# Side-chain substitutions in a minibinder against a DinB family protein

A methionine projects from one helix of the target, with hydrophobic patches nearby and charged residues farther out. The target is a DinB family protein from Actinomycetes, possibly a single domain of it, and the binder is an 82-residue helical miniprotein. All structures and effects on binding are computational judgments drawn from predicted complexes, not measurements.

Target sequence: MPTIAWLTWHIGWWWSVATDHAEGRPARQRTEVGWPGEGATVGWLRDLRAGWLAYLDRLTDADLDAAASFPWPADSGHPVAHLLGWVNAELMKNAAEIGQLRLLRAAQAP

Starting binder: MDDFAEAVISIFYENLGKKDSGLSKKEKVKQFTKKLFDAFEDAFVDDDLEEAFRNLADALADAGFSEEQIRRVLEELDYSLN

Co-folded model of the target and the binder:
């Protein structure tokens, strides 16, 4: 089971790298997405979500059917909507994993 | 990409093609994304995972997932956690 620190970083990584690709920037490397520490994590994720939602606001319905260039090659036949679905799938899984780890930790406390 | 992500992508994309909610594709995507983080935000700071799953079910319904699709997503998620 990954750590809570890694899981929160991984949610932020998805939004950071997906936004880079969506805006035509070279994707940040994993080492360029820094985890800000336990006390700053929620604020950091809220900021990244706000940026991701701003990108979504700029999309048209036609853009959703256009070829995605991340995480698949542009000629793979996957539309942008598949990228958006994957980002949300990773969010669901990582958030549920965090909740499960917190429940396990609480159950083991005296 | 694991089986859970494949299931979510498949269902989500199928639902974007439907004309049954009155929401545009963009509105479905934005609402789904916004509500997912809100559904799980408290999982970062408290231990109410059951409430988080209920909030997730509401977010999926708002995004146009049927009751059967929601059950499948939540079952796949639960299996991936165990």
């Amino acid at each position: 089971m990954p750590t809570i620190a890694w899981l929160t970083w991984h949610i932020g990584w998805w939004w950071s790298v997906a936004t880079d690709h969506a805006e035509g920037r070279p994707a940040r490397q994993r080492t360029e997405v820094g985890w800000p520490g336990e006390g700053a994590t929620v604020g950091w994720l809220r900021d990244l979500r706000a940026g991701w939602l701003a990108y979504l606001d700029r999309l048209t319905d036609a853009d959703l059917d256009a070829a995605a260039s991340f995480p698949w090659p542009a000629d793979s036949g996957h539309p942008v909507a598949h990228l958006l679905g994957w980002v949300n799938a990773e969010l669901m899984k990582n958030a549920a994993e965090i909740g499960q780890l917190r429940l396990l930790r609480a159950a083991q406390a005296p | 990409m694991d089986d859970f992500a494949e299931a979510v992508i498949s269902i989500f994309y199928e639902n974007l093609g439907k004309k049954d909610s009155g929401l545009s594709k963009k509105e479905k995507v934005k609402q789904f994304t916004k509500k997912l983080f809100d559904a799980f935000e408290d999982a970062f700071v408290d231990d109410d995972l059951e409430e988080a799953f209920r909030n997730l079910a509401d977010a999926l319904a708002d995004a146009g997932f049927s009751e059967e699709q929601i059950r499948r997503v939540l079952e796949e998620l639960d299996y991936s956690l165990n």

The binder's second helix runs along the site, while its other helices gather around that methionine, target M92. Substitutions are always in the binder, and each trial is compared with the parent, the best design so far.

## 1. D2→M + V8→L + F37→A

One would expect D2→M + V8→L + F37→A to bind far more weakly than the parent. Binder F37 lies against target W15, L45, R46 and R49, whereas alanine reaches only R49. Methionine at position 2 gives up a salt bridge to target K93, while leucine at 8 keeps valine's contacts. Either the lost ring or the lost charge could be responsible.

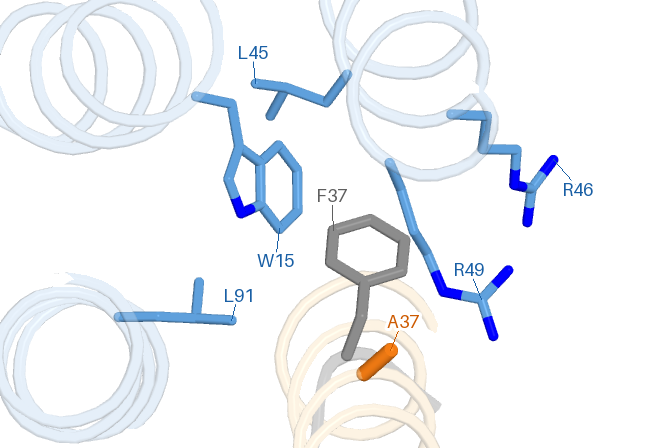
F37→A near target W15, L45, R46 and R49, with the old side chain gray, the new one orange and target residues blue. Dashes in these pictures mark polar contacts in a single prediction; the text counts only contacts that most of the models share.

## 2. V45→D

V45→D is predicted to perform like the parent. Valine and aspartate both merely graze target R102, and the new charge forms no salt bridge.

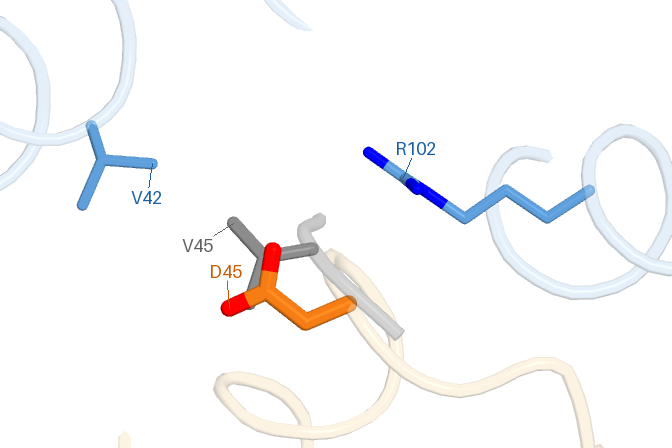
V45→D beside target V42 and R102.

## 3. L36→T

Modelled with the target, L36→T appears to be a stronger binder and becomes the parent. Threonine keeps leucine's contacts with target L91 and M92, though not N88. Farther along the second helix, binder F44 gains target I4, T8 and T41. The smaller side chain may let the helix seat better, despite a lost salt bridge from binder D38 to target R49.

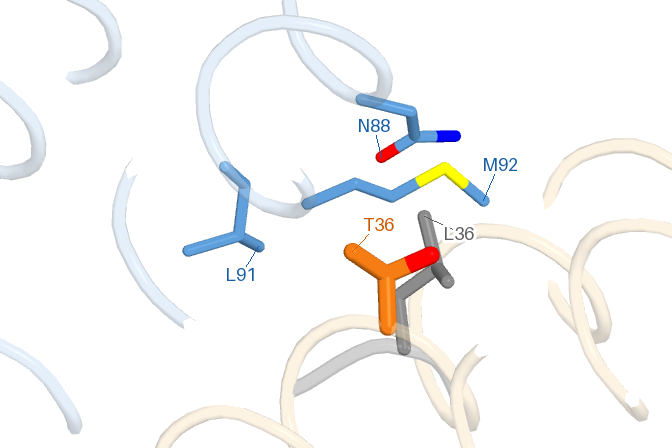
L36→T beside target N88, L91 and M92.

## 4. K25→H

Predicted engagement of the target wanes with K25→H. Histidine still rests against target D61 and L64 but loses lysine's salt bridge to D65. Shorter and mostly uncharged, it probably suits this acidic patch less well.

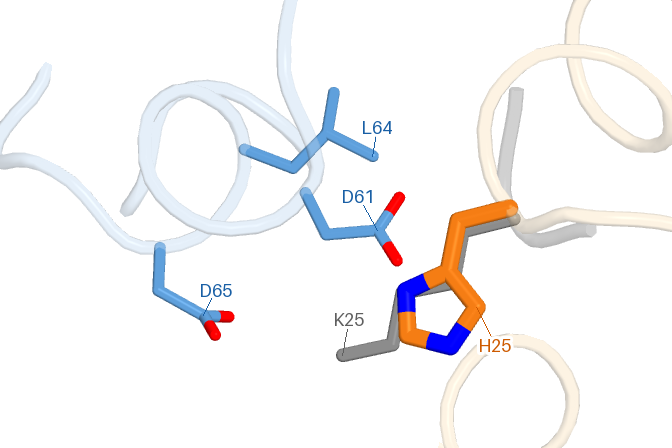
K25→H beside target D61, L64 and D65.

## 5. F4→D + K25→E + F44→Y

F4→D + K25→E + F44→Y produces much looser computed binding. Aspartate at 4 abandons the ring's packing against target A89 and M92. Glutamate at 25 brings negative charge to the acidic patch and loses the bridge to target D65. Tyrosine at 44 preserves phenylalanine's contacts, so the two acids are the likelier causes.

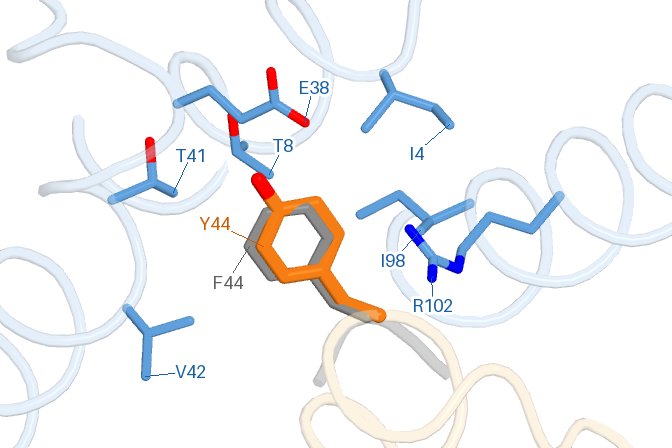
F44→Y among target I4, T8, T41, V42, I98 and R102.

## 6. K25→R + K30→R

K25→R + K30→R is expected to bind more tightly, and both substitutions are carried forward. Arginine at 25 keeps the bridge to target D65 and adds both a salt bridge and a backbone hydrogen bond with D61. Arginine at 30 retains lysine's bridge to target D57. The broad guanidinium group plausibly suits clustered carboxylates, but neither substitution is tested alone.

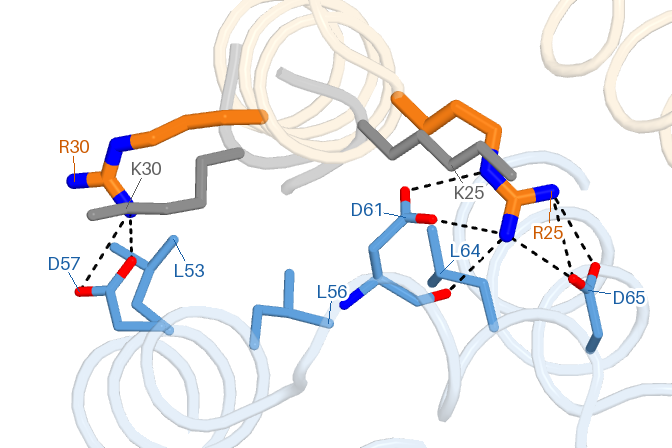
K25→R + K30→R facing target D57, D61, L64 and D65.

## 7. T33→F + K34→E + V45→Y

T33→F + K34→E + V45→Y is predicted to underperform the parent. Phenylalanine at 33 trades threonine's hydrogen bond to target N88 for broad packing that includes W15, W52 and L91. Position 34 has little contact before or after, and tyrosine at 45 touches target V42 as valine does. The contacts alone do not explain the decline.

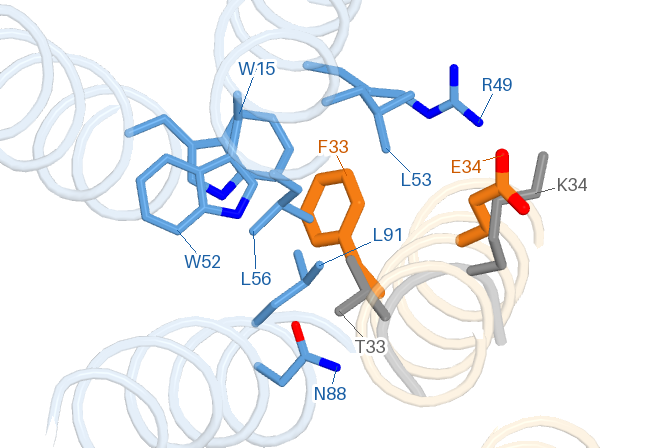
T33→F + K34→E near target W15, R49, W52, L53 and N88.

## 8. L56→Y

In the modelled complex, L56→Y seems a weaker binder. Tyrosine, in the third helix, keeps leucine's contact with target M92 and adds a hydrogen bond to its backbone. That bond may not repay the cost of placing a hydroxyl in hydrophobic surroundings.

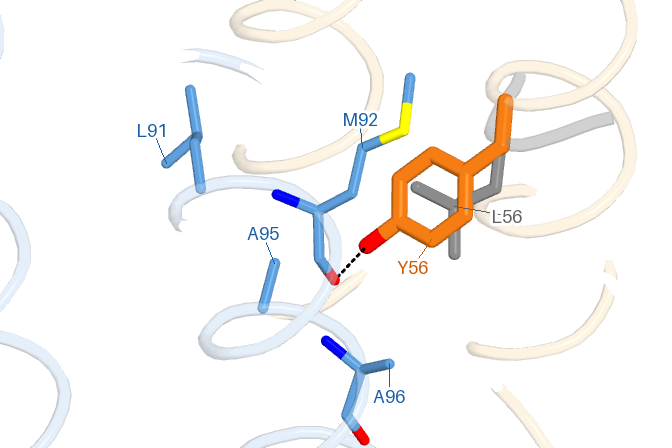
L56→Y near target L91, M92, A95 and A96.

## 9. F40→D + E41→D + L56→F

Computed engagement falls sharply with F40→D + E41→D + L56→F, and the binder shifts position. Binder F40 covers target I11, L45, L91 and I98, all of which aspartate leaves. The shorter acid at 41 loses salt bridges to target R46 and R49. Phenylalanine at 56 stays on target M92, so the second-helix losses are the likelier explanation.

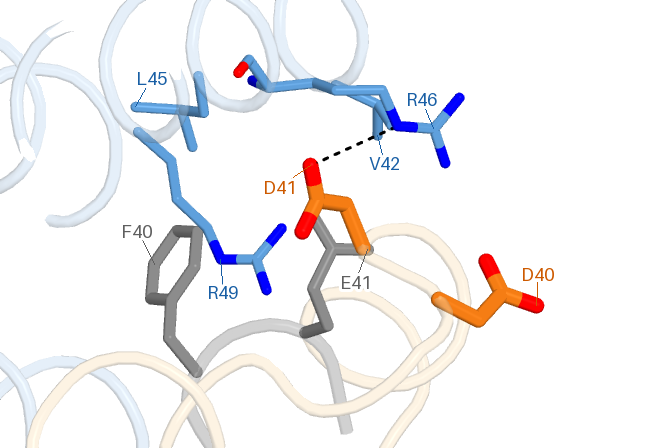
F40→D + E41→D near target L45, R46 and R49, with the old binder laid onto the new pose.

## 10. L49→M

L49→M gives equivalent predicted binding. Methionine, also in the third helix, keeps target G99 but releases Q100 and L103, suggesting that those contacts contribute little.

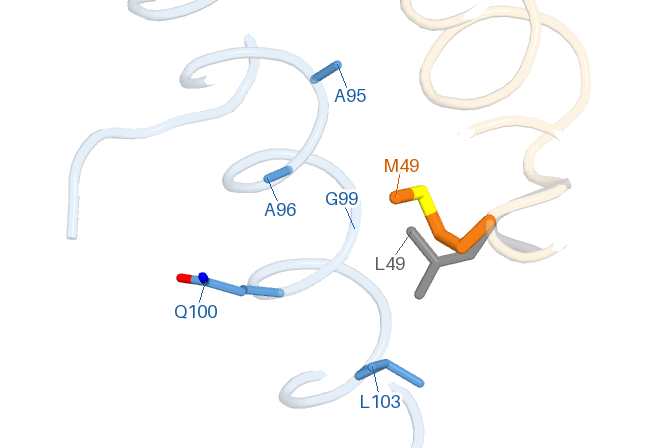
L49→M near target G99, Q100 and L103.

## 11. L49→A + F53→L + L77→V

One would expect far weaker binding from L49→A + F53→L + L77→V. Alanine at 49 loses target Q100, leucine at 53 almost leaves A96, and valine at 77 drops a backbone hydrogen bond to Q100. Shrinking these side chains together may loosen both the interface and the binder's core.

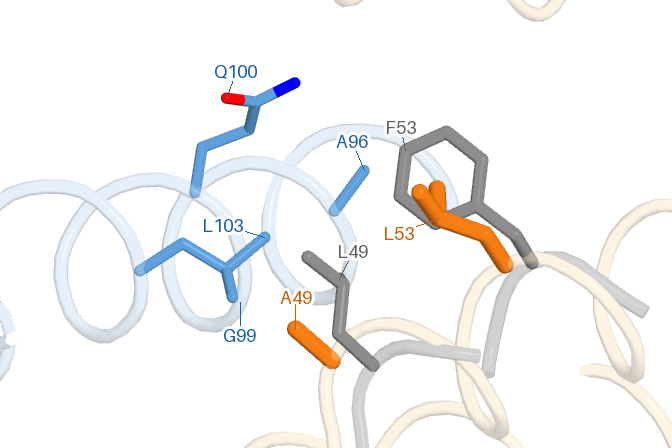
L49→A + F53→L near target A96, G99, Q100 and L103.

## 12. T33→F + K34→E

T33→F + K34→E is computed to match the parent. The ring again replaces the hydrogen bond to target N88 with broad packing, while binder T36 picks up a bond to N88. Glutamate at 34 only brushes target R49. Comparison with trial 7 points to V45→Y as the liability in that combination.

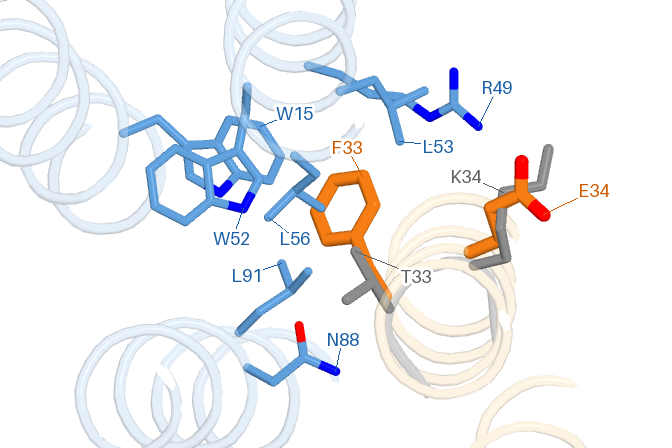
T33→F + K34→E near target W15, W52, L56, N88 and L91.

## 13. F44→Y

The modelled F44→Y variant seems no different as a binder. Both rings lie against target I4, T8, T41, V42 and I98, and the backbone hydrogen bond to R102 persists. This supports attributing the loss in trial 5 to the acids.

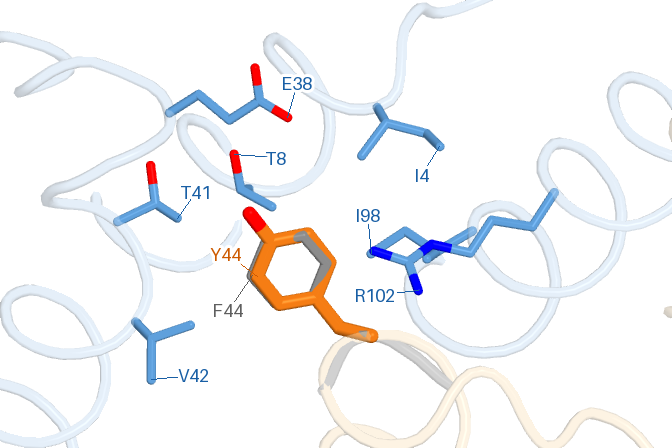
F44→Y among target I4, T8, T41, V42 and I98.

## 14. R25→K + T36→Y

Predicted engagement drops steeply with R25→K + T36→Y. Lysine surrenders arginine's salt bridge and hydrogen bond to target D61. Tyrosine loses target N88, which T36 touches in this parent, but reaches A95 and the M92 backbone. Bulk at 36 may hinder seating, consistent with trial 3, although the two effects cannot be separated.

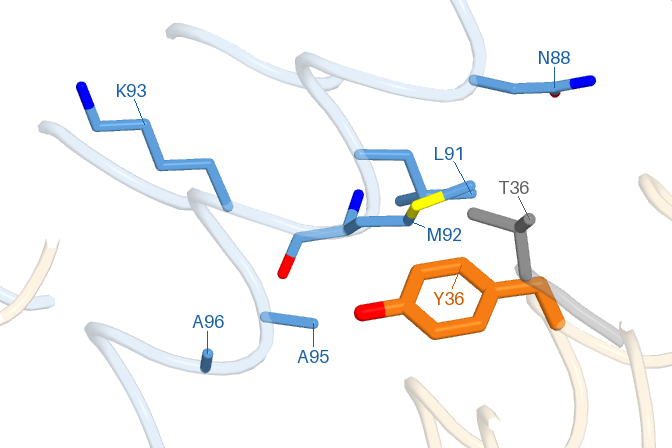
T36→Y near target N88, L91, M92 and A95.

## 15. L56→A

L56→A produces looser computed binding. Alanine no longer reaches target M92, suggesting that this position needs enough hydrophobic bulk to cover the methionine.

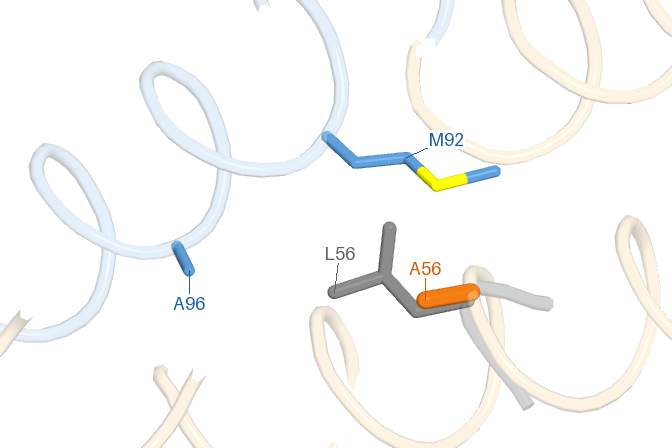
L56→A near target M92 and A96.

## 16. A5→T + F44→Y + L56→F

A5→T + F44→Y + L56→F is expected to bind more tightly and becomes the parent. Threonine at 5 exchanges contact with target W86 for packing on A89 and a hydrogen bond to K93. Tyrosine at 44 loses target I4 but now rests on R102. Phenylalanine at 56 covers target A95 as well as M92, without tyrosine's hydroxyl. F44→Y alone is neutral, which hints at the other substitutions or the combination.

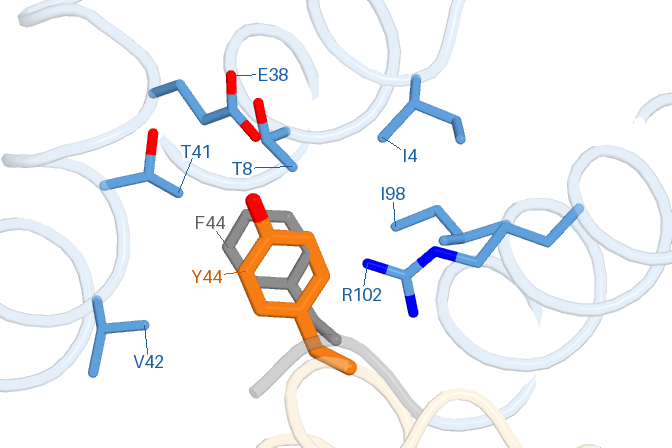
F44→Y near target T8, T41, V42, I98 and R102.

## 17. T33→V

T33→V is predicted to fall short of the parent. Valine has threonine's shape and touches target L53 and L56, but its side chain cannot hydrogen-bond to N88. Unlike phenylalanine in trial 12, it probably adds too little packing to compensate.

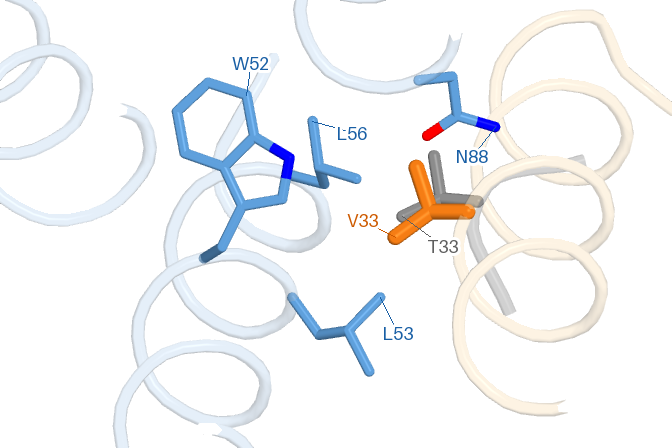
T33→V near target L53, L56 and N88.

## 18. F32→L + L49→M

As modelled, F32→L + L49→M appears to bind as well as the parent. Leucine at 32 keeps target N88 but loses M92, while methionine at 49 adds A95 to A96 and G99. Both changes may be minor, or they may offset each other.

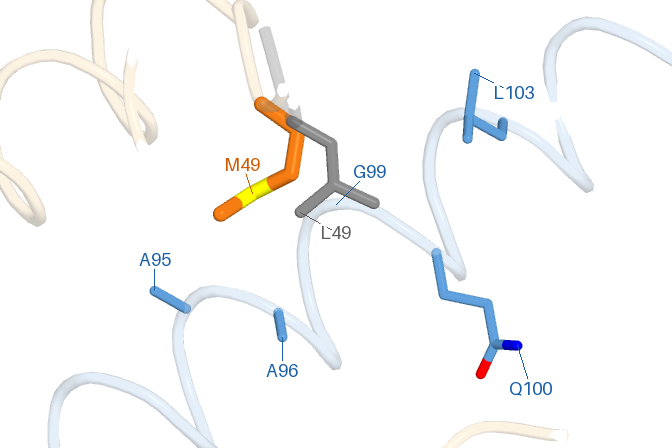
L49→M near target A95, A96 and G99.

## The resulting design

The best design is that of trial 16, carrying A5→T + K25→R + K30→R + L36→T + F44→Y + L56→F. It is predicted to bind far better than the starting design, with a confidently modelled interface.

Final binder: MDDFTEAVISIFYENLGKKDSGLSRKEKVRQFTKKTFDAFEDAYVDDDLEEAFRNFADALADAGFSEEQIRRVLEELDYSLN

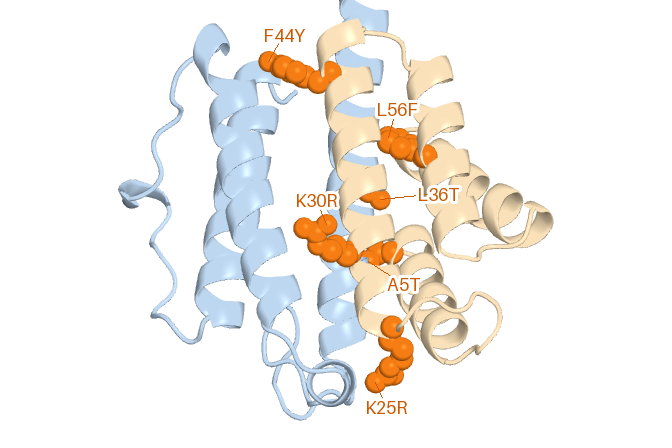
The final complex, with the target pale blue, the binder pale orange and side chains that differ from the start shown as orange spheres.

## What the target wants

The predictions favor hydrophobic cover around target M92, with leucine or phenylalanine at binder position 56 and a small threonine at 36. They also favor retaining binder F4 against target A89 and M92, F37 against W15, F40 against I11 and L45, and the larger side chains at 49, 53 and 77, although these are only shrunk in combinations. Binder position 44 accepts phenylalanine or tyrosine, and 49 accepts leucine or methionine.

Among polar contacts, the models favor arginines at binder 25 and 30 facing target D57, D61 and D65, and glutamate at 41 facing target R46. Binder T33 supplies a hydrogen bond to target N88 that valine cannot replace, though phenylalanine paired with E34 breaks even. Binder T5, which bonds to target K93, belongs to a favored combination.

The predictions argue against histidine or an acid at binder 25, acids in place of the interface rings, alanine or tyrosine at 56, and probably tyrosine at 36 or 45. Extra contacts alone do not ensure better predicted binding.